The target is a transmembrane protein from Rhizobium, or possibly one domain of it. Its binding site is a stretch of strands bordered by loops, with hydrophobic side chains lying among charged ones.

Target sequence: MRNILSSVGAAALLLSAVNSYAADLPAGAKKVTMEEFKAFADGKHVKVEILDLEKPLTADLVWSWKKGTITGKADVGGKMIDVKTKLTFRGDKACSNGKGEKPNCHFIYIDGDKFYEVRDDMKVHAISTVG

Starting minibinder, 74 residues: QGNFSILEAFLDNADEIMDSPEAMKTFIDIFVEKPGKKGSKKQRKVVRKMAKKLFKAGEITEELYEEYLRKLEA

Computed backbone of the complex, before any changes:
Amino acid sequence: MRNILSSVGAAALLLSAVNSYAADLPAGAKKVTMEEFKAFADGKHVKVEILDLEKPLTADLVWSWKKGTITGKADVGGKMIDVKTKLTFRGDKACSNGKGEKPNCHFIYIDGDKFYEVRDDMKVHAISTVG
Amino acid sequence: QGNFSILEAFLDNADEIMDSPEAMKTFIDIFVEKPGKKGSKKQRKVVRKMAKKLFKAGEITEELYEEYLRKLEA
């Protein structure tokens, strides 16, 4: 049993290898079109971690192409708060915004059961795990 | 940069956190943490209301309240 935990530790090293110098993405992540992204994520529950913060913000969301929304609950200070943003698209980017705000748009990369919202500077804005 | 769609949705629904001092303080701390991006005038107004409510309720000191206001002006 102890040896199995050591094997899990080796898997954690692979995650750290895709850190800042590996262009902010796992080595296996692939950029996708918005059609491919829809097929991957539409209507599914995702757990998101927003990483452009000193303390990551987490949320449980549903991305809905039909409704044109991203909705769910965010954890803020131990309180689960309802959130709803508008979902739109611009070329190869998925965009979202709060009411009356400008769209915030990101490229989408996929690796396994995760998708990555990636900024123009190639830094990861958020990681979402599908399921 | 301050391109956080979830934070924007929060400001649209600020009433949901106005009864939670811990949620308001957490949100203000996140909002002011990112130098170089102040947010919109509307966003800063909502965050000032949160800080004022915390101060009036005795949940933060006058010193912290003034620090929040300074960070919102920068």

The binder's first helix lies against target residues I50, V76, I81 and V83, while its second meets the target around L53 and V76. Each variant is built on the best design so far and compared with it. All structures and changes in binding are computed, not measured.

## Variant 1: D12->E

In the model, does D12->E tighten or loosen the complex?

Prediction: Neither; it is about the same. In the first helix, D12 rests against target K99 and hydrogen bonds to its backbone. The longer glutamate keeps the packing but loses the bond, which suggests that bond is dispensable. D12 stays.

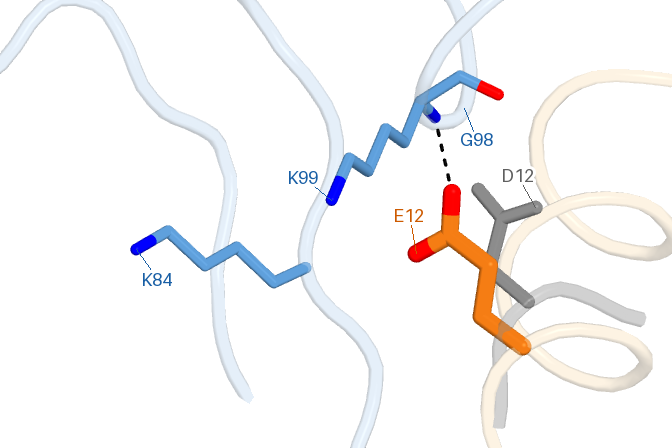
D12->E near target K84, G98 and K99, with the old side chain gray, the new one orange and target residues blue. Dashes in these pictures mark polar contacts in a single prediction; the description keeps to bonds found in a majority of the models.

## Variant 2: A23->N

Would A23->N bind better or worse than the best design so far?

Prediction: Far worse. A23, in the second helix, nestles against target V76 and K79. With asparagine, the binder has no reliable placement, perhaps because a larger, polar group does not fit there. Alanine stays.

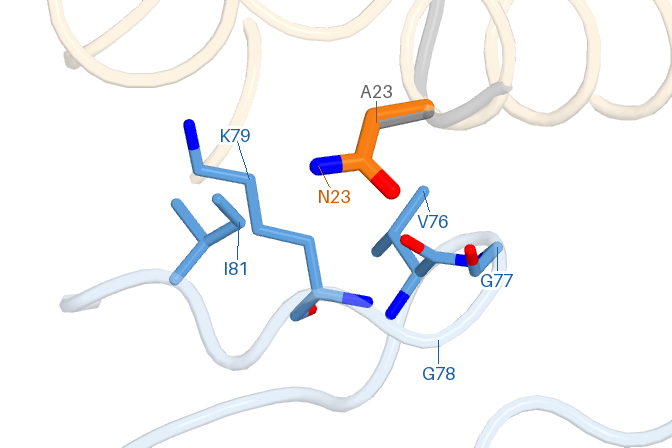
A23->N overlaid on the earlier pose, near target V76, K79 and I81.

## Variant 3: N3->R + F4->N

Does N3->R + F4->N weaken the interaction?

Prediction: Yes, it does. In the binder's opening loop, N3 touches target N104, and F4 lies against target I50, L53 and H125. The variant's pose is uncertain. Losing the ring's hydrophobic contacts is a plausible cause, but the two substitutions cannot be separated. Neither is kept.

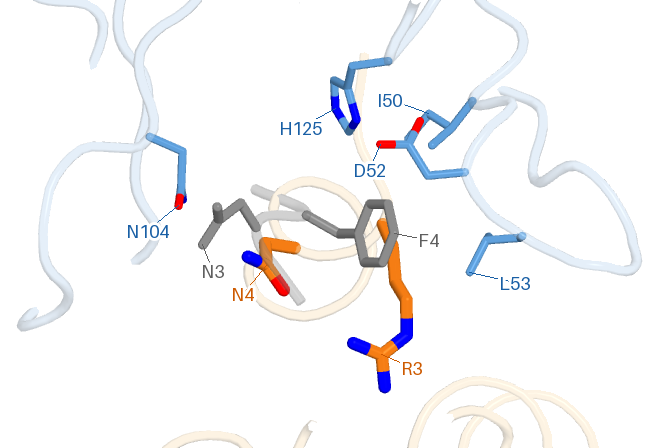
N3->R + F4->N overlaid on the earlier pose, near target I50, L53, N104 and H125.

## Variant 4: K34->T + S40->V

What is the expected effect of K34->T + S40->V?

Prediction: It should diminish binding. K34, in the second helix, touches target L53 and hydrogen bonds to the target's D52 backbone, while the binder's loop residue S40 only grazes target E101. Threonine may lack lysine's reach, but no dependable pose emerges and either substitution could be responsible. Both are dropped.

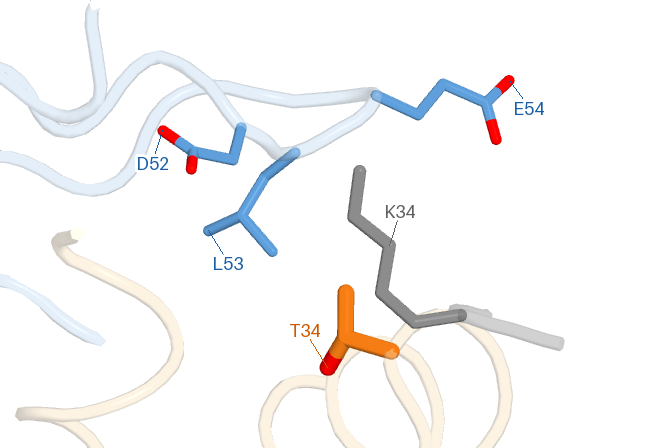
K34->T overlaid on the earlier pose, near target D52, L53 and E54.

## Variant 5: N3->S

True or false: N3->S and the best design so far bind about equally?

Prediction: True. This loop residue trades contact with target N104 for a hydrogen bond from its own backbone to target H125, apparently an even exchange. N3 stays.

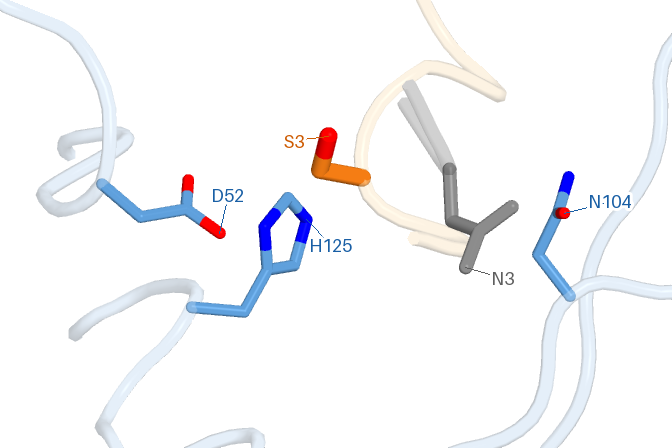
N3->S beside target D52, N104 and H125.

## Variant 6: A9->S

What happens to affinity with A9->S?

Prediction: It rises. In the first helix, A9 sits against target V83. Serine keeps that contact and adds a hydrogen bond to the backbone of target K84. Its small hydroxyl seems to satisfy a polar group on the strand without crowding it. This becomes the best design so far.

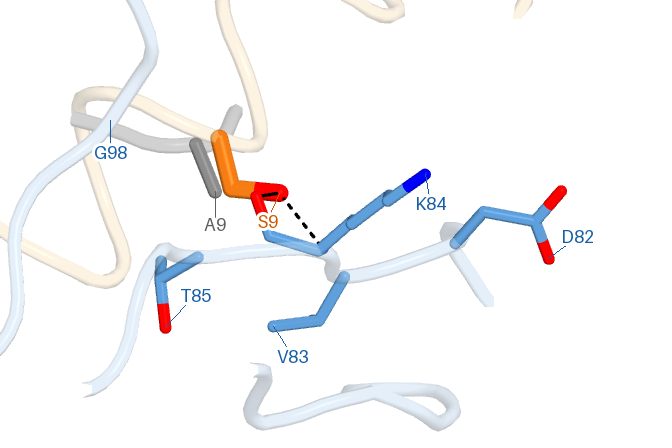
A9->S beside target V83, K84 and T85.

## Variant 7: A23->W

In the model, does A23->W tighten or loosen the complex?

Prediction: It loosens it greatly. Binder A23 lies against target K79, and tryptophan leaves no trustworthy pose. Since both a polar and an aromatic replacement fare badly, size is the likely problem. Alanine stays.

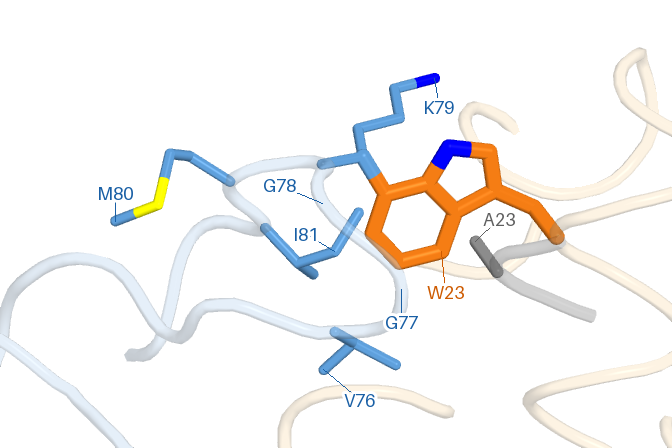
A23->W beside target V76, G77, K79 and I81.

## Variant 8: T26->L

Would T26->L bind better or worse than the best design so far?

Prediction: Worse. T26, in the second helix, contacts target V76 and G77. Leucine keeps the first but swaps the second for target K55, and binder F10 loses target V83. The compact threonine may let the helices sit more snugly, and it is retained.

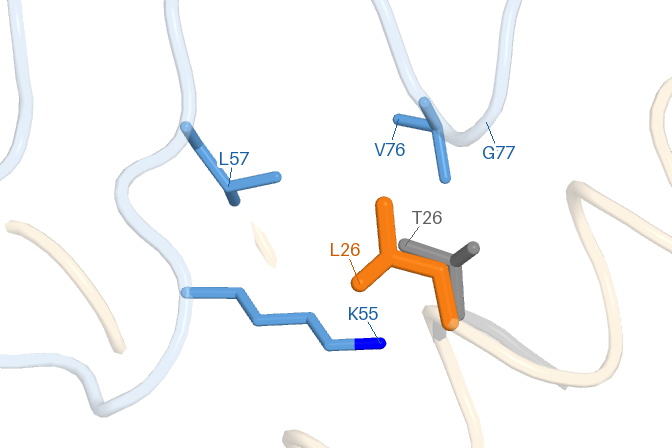
T26->L beside target K55, V76 and G77.

## Variant 9: E8->N

Does E8->N weaken the interaction?

Prediction: Yes, it weakens it. E8, in the first helix, touches the similarly charged target E101 and hydrogen bonds to the backbone of target G98. Asparagine removes the charge but also the bond, and binder S9 and F10 lose some packing. Those losses seem to outweigh any relief from repulsion. E8 stays.

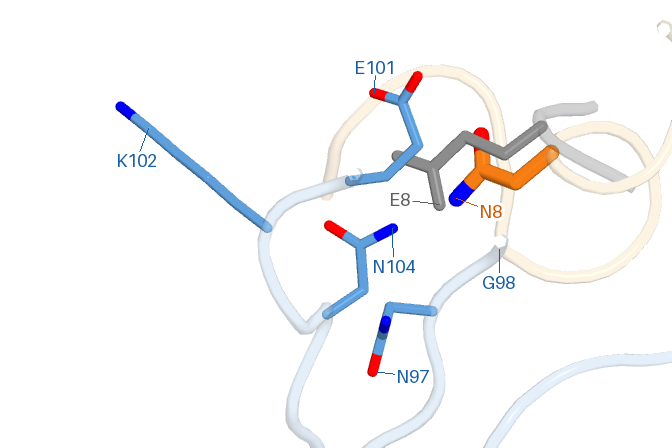
E8->N beside target G98, E101 and N104.

## Variant 10: E8->R

What effect is E8->R expected to have?

Prediction: It should reduce binding. Arginine could in principle pair with target E101, but it forms no salt bridge and merely brushes target G98. The backbone bond is lost again, a possible common cause with asparagine. E8 is retained.

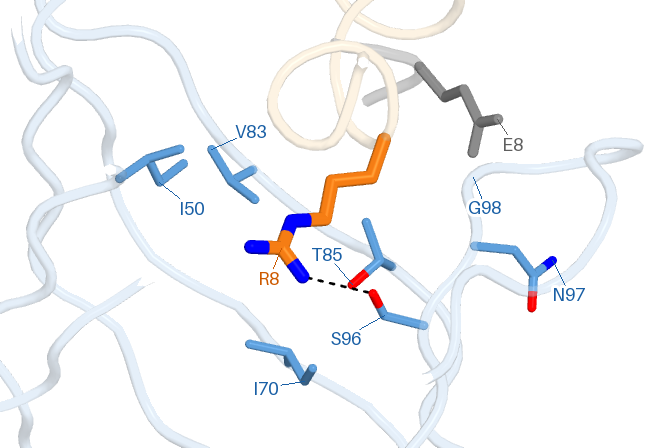
E8->R with target V83, S96, N97 and G98.

## Variant 11: I6->F

True or false: I6->F and the best design so far bind about equally?

Prediction: False; the variant binds far better. I6, in the first helix, touches target L57 and V83. Phenylalanine keeps both and reaches target I50, L61, A74 and T85, apparently filling a largely hydrophobic pocket that isoleucine left partly empty. Binder E8 loses its bond to target G98 along the way. F6 is carried forward with S9.

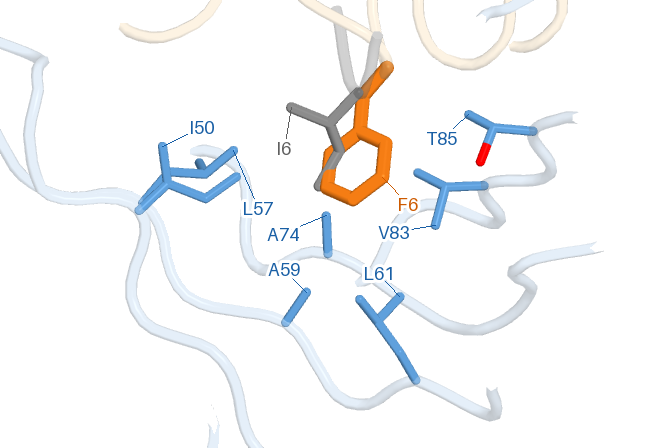
I6->F among target I50, L57, L61, A74, V83 and T85.

## Variant 12: F4->W + E22->H

What happens to affinity with F4->W + E22->H?

Prediction: It falls sharply. The binder's loop residue F4 lies against target I50, L53 and L57, and E22 in the second helix touches target G77. The variant cannot be placed with confidence. Tryptophan may be too bulky, though histidine could also be the cause. Neither is kept.

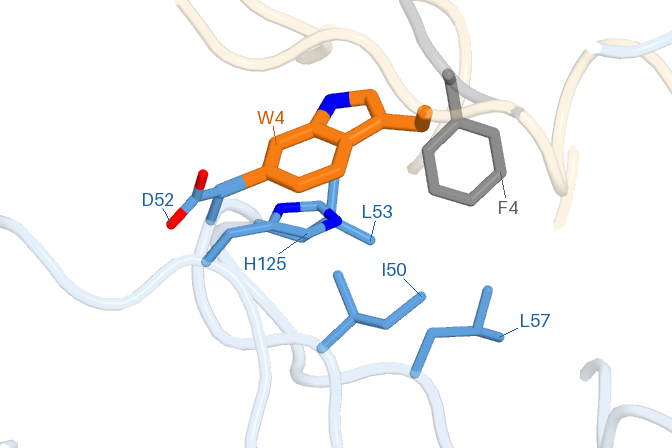
F4->W beside target I50, L53, L57 and H125.

## Variant 13: P35->E + V46->T

In the model, does P35->E + V46->T tighten or loosen the complex?

Prediction: It tightens it. Neither position, in the second and third helices respectively, contacts the target consistently before or after. However, binder K34 gains a salt bridge and a backbone hydrogen bond with target D52, and binder T26 regains target G77. Replacing proline might let the second helix settle, but neither substitution can be credited alone. Both are carried forward.

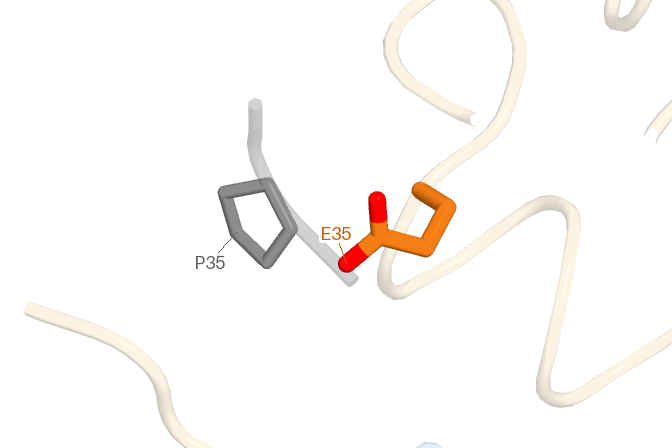
P35->E with the old binder overlaid on the new pose and no target residue near enough to draw.

## Variant 14: N13->L

Would N13->L bind better or worse than the best design so far?

Prediction: Much worse. N13, in the first helix, touches target I81 and hydrogen bonds to the backbone of target D82. Leucine keeps the packing, but its side chain cannot form the bond. The pose shifts and binder F4 loses its hydrophobic contacts, suggesting that asparagine helps align the helix. N13 stays.

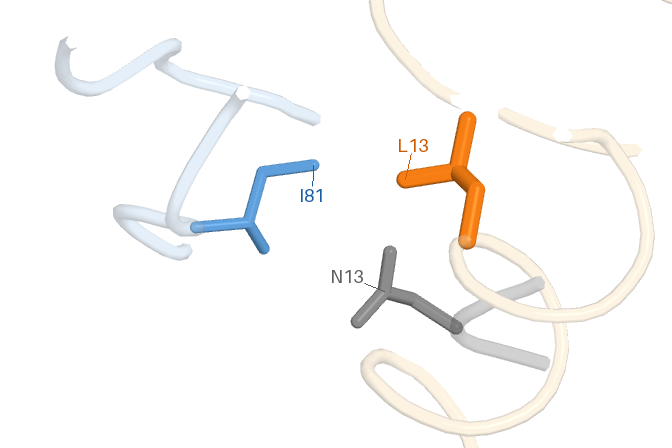
N13->L beside target I81, with the old binder overlaid on the new pose.

## Variant 15: E8->Q

Does E8->Q weaken the interaction?

Prediction: No, it is essentially unaffected. Glutamate presses against the negative target E101, whereas neutral glutamine only skims target K99 and E101. The bond to target G98 is already absent, which may explain why replacing E8 costs less than before. The substitution is not adopted.

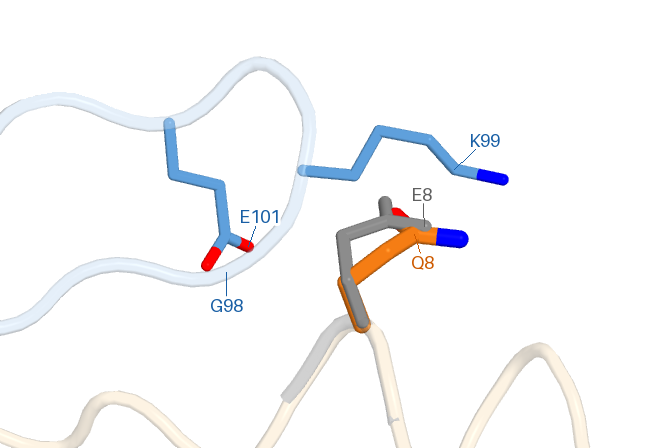
E8->Q beside target G98, K99 and E101.

## Variant 16: F6->V

What is the expected effect of F6->V?

Prediction: It should diminish binding. Of the target pocket surrounding the ring, valine reaches only V83. Together with the isoleucine result, this implies that a hydrophobic side chain here also needs enough size to fill the space. F6 stays.

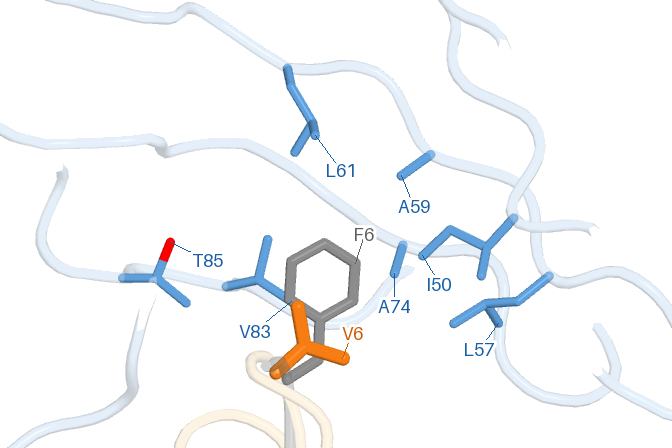
F6->V among target I50, L57, L61, A74, V83 and T85.

## Variant 17: E33->D

True or false: E33->D and the best design so far bind about equally?

Prediction: True. E33, in the second helix, touches target L53 and hydrogen bonds to the backbone of target E54, close to that residue's negative charge. The shorter aspartate hardly reaches target L53, so lost contact and reduced repulsion may cancel. E33 stays.

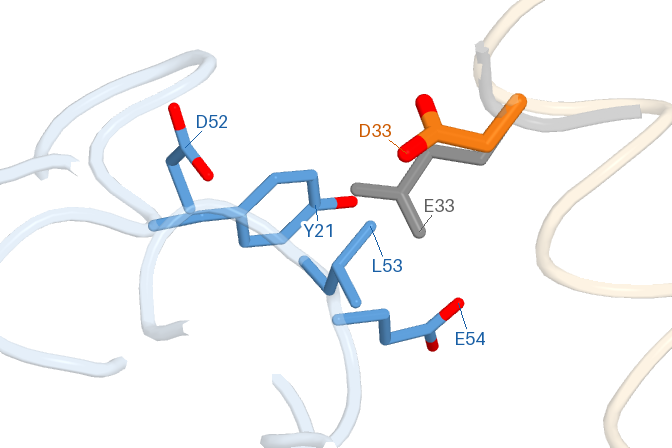
E33->D beside target Y21, L53 and E54.

## Variant 18: F27->Q

What happens to affinity with F27->Q?

Prediction: It drops steeply. Both residues at this second-helix position only graze target V76, so direct contact does not explain it. Elsewhere, binder F10 and E16 lose target I81, and contacts around target K79 rearrange, including a new salt bridge from binder D19. The ring may brace the binder's own fold, and it is retained.

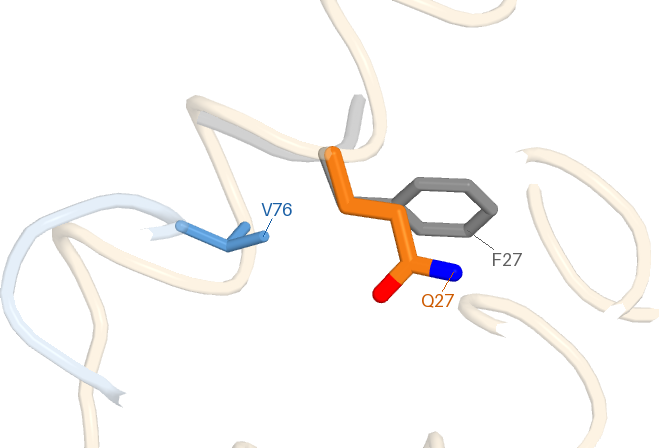
F27->Q beside target V76.

## Variant 19: N3->H + S9->Y

In the model, does N3->H + S9->Y tighten or loosen the complex?

Prediction: It loosens it greatly. Where binder N3 scarcely meets target N104, H3 hydrogen bonds with target E101 and N104. Tyrosine spreads across target D82, V83 and K84 but loses serine's bond to the strand, and binder N13 loses its own. Crowding by tyrosine is plausible, though the pair does not isolate it. Both are dropped.

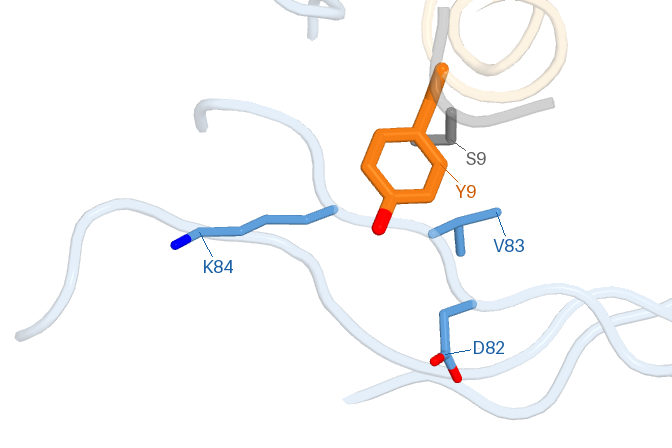
S9->Y beside target D82, V83 and K84.

## What this target wants

The best design overall carries I6->F + A9->S + P35->E + V46->T. It is predicted to bind far better than the start, with a confidently modelled interface.

Final sequence: QGNFSFLESFLDNADEIMDSPEAMKTFIDIFVEKEGKKGSKKQRKTVRKMAKKLFKAGEITEELYEEYLRKLEA

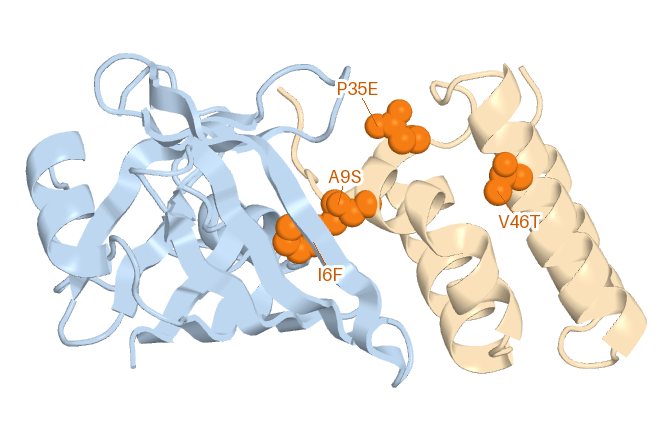
The final complex, with the target pale blue, the binder pale orange and side chains that differ from the start as orange spheres.

The predictions favor a hydrophobic center flanked by hydrogen bonds to the target's backbone. Phenylalanine at binder position 6 suits the pocket around target I50, L57, L61 and V83 better than isoleucine or valine, with binder F4 and F10 covering the neighboring surface. Compact polar residues, S9 and N13, link the first helix to the target strand at K84 and D82.

In the second helix, the predictions favor a tiny residue at 23, threonine over leucine at 26, and phenylalanine at 27 despite its slight contact. They also favor the E35 and T46 pair, which accompanies a salt bridge from binder K34 to target D52. Conservative substitutions at binder positions 3, 12 and 33 make little predicted difference, as does glutamine at 8 in the design carrying F6.

The changes to avoid in the binder, according to the predictions, are adding bulk at 23, shrinking the side chain at 6, trading the ring at 27 for a polar group, and giving up the hydrogen bonds from 9 and 13 to the target's strand.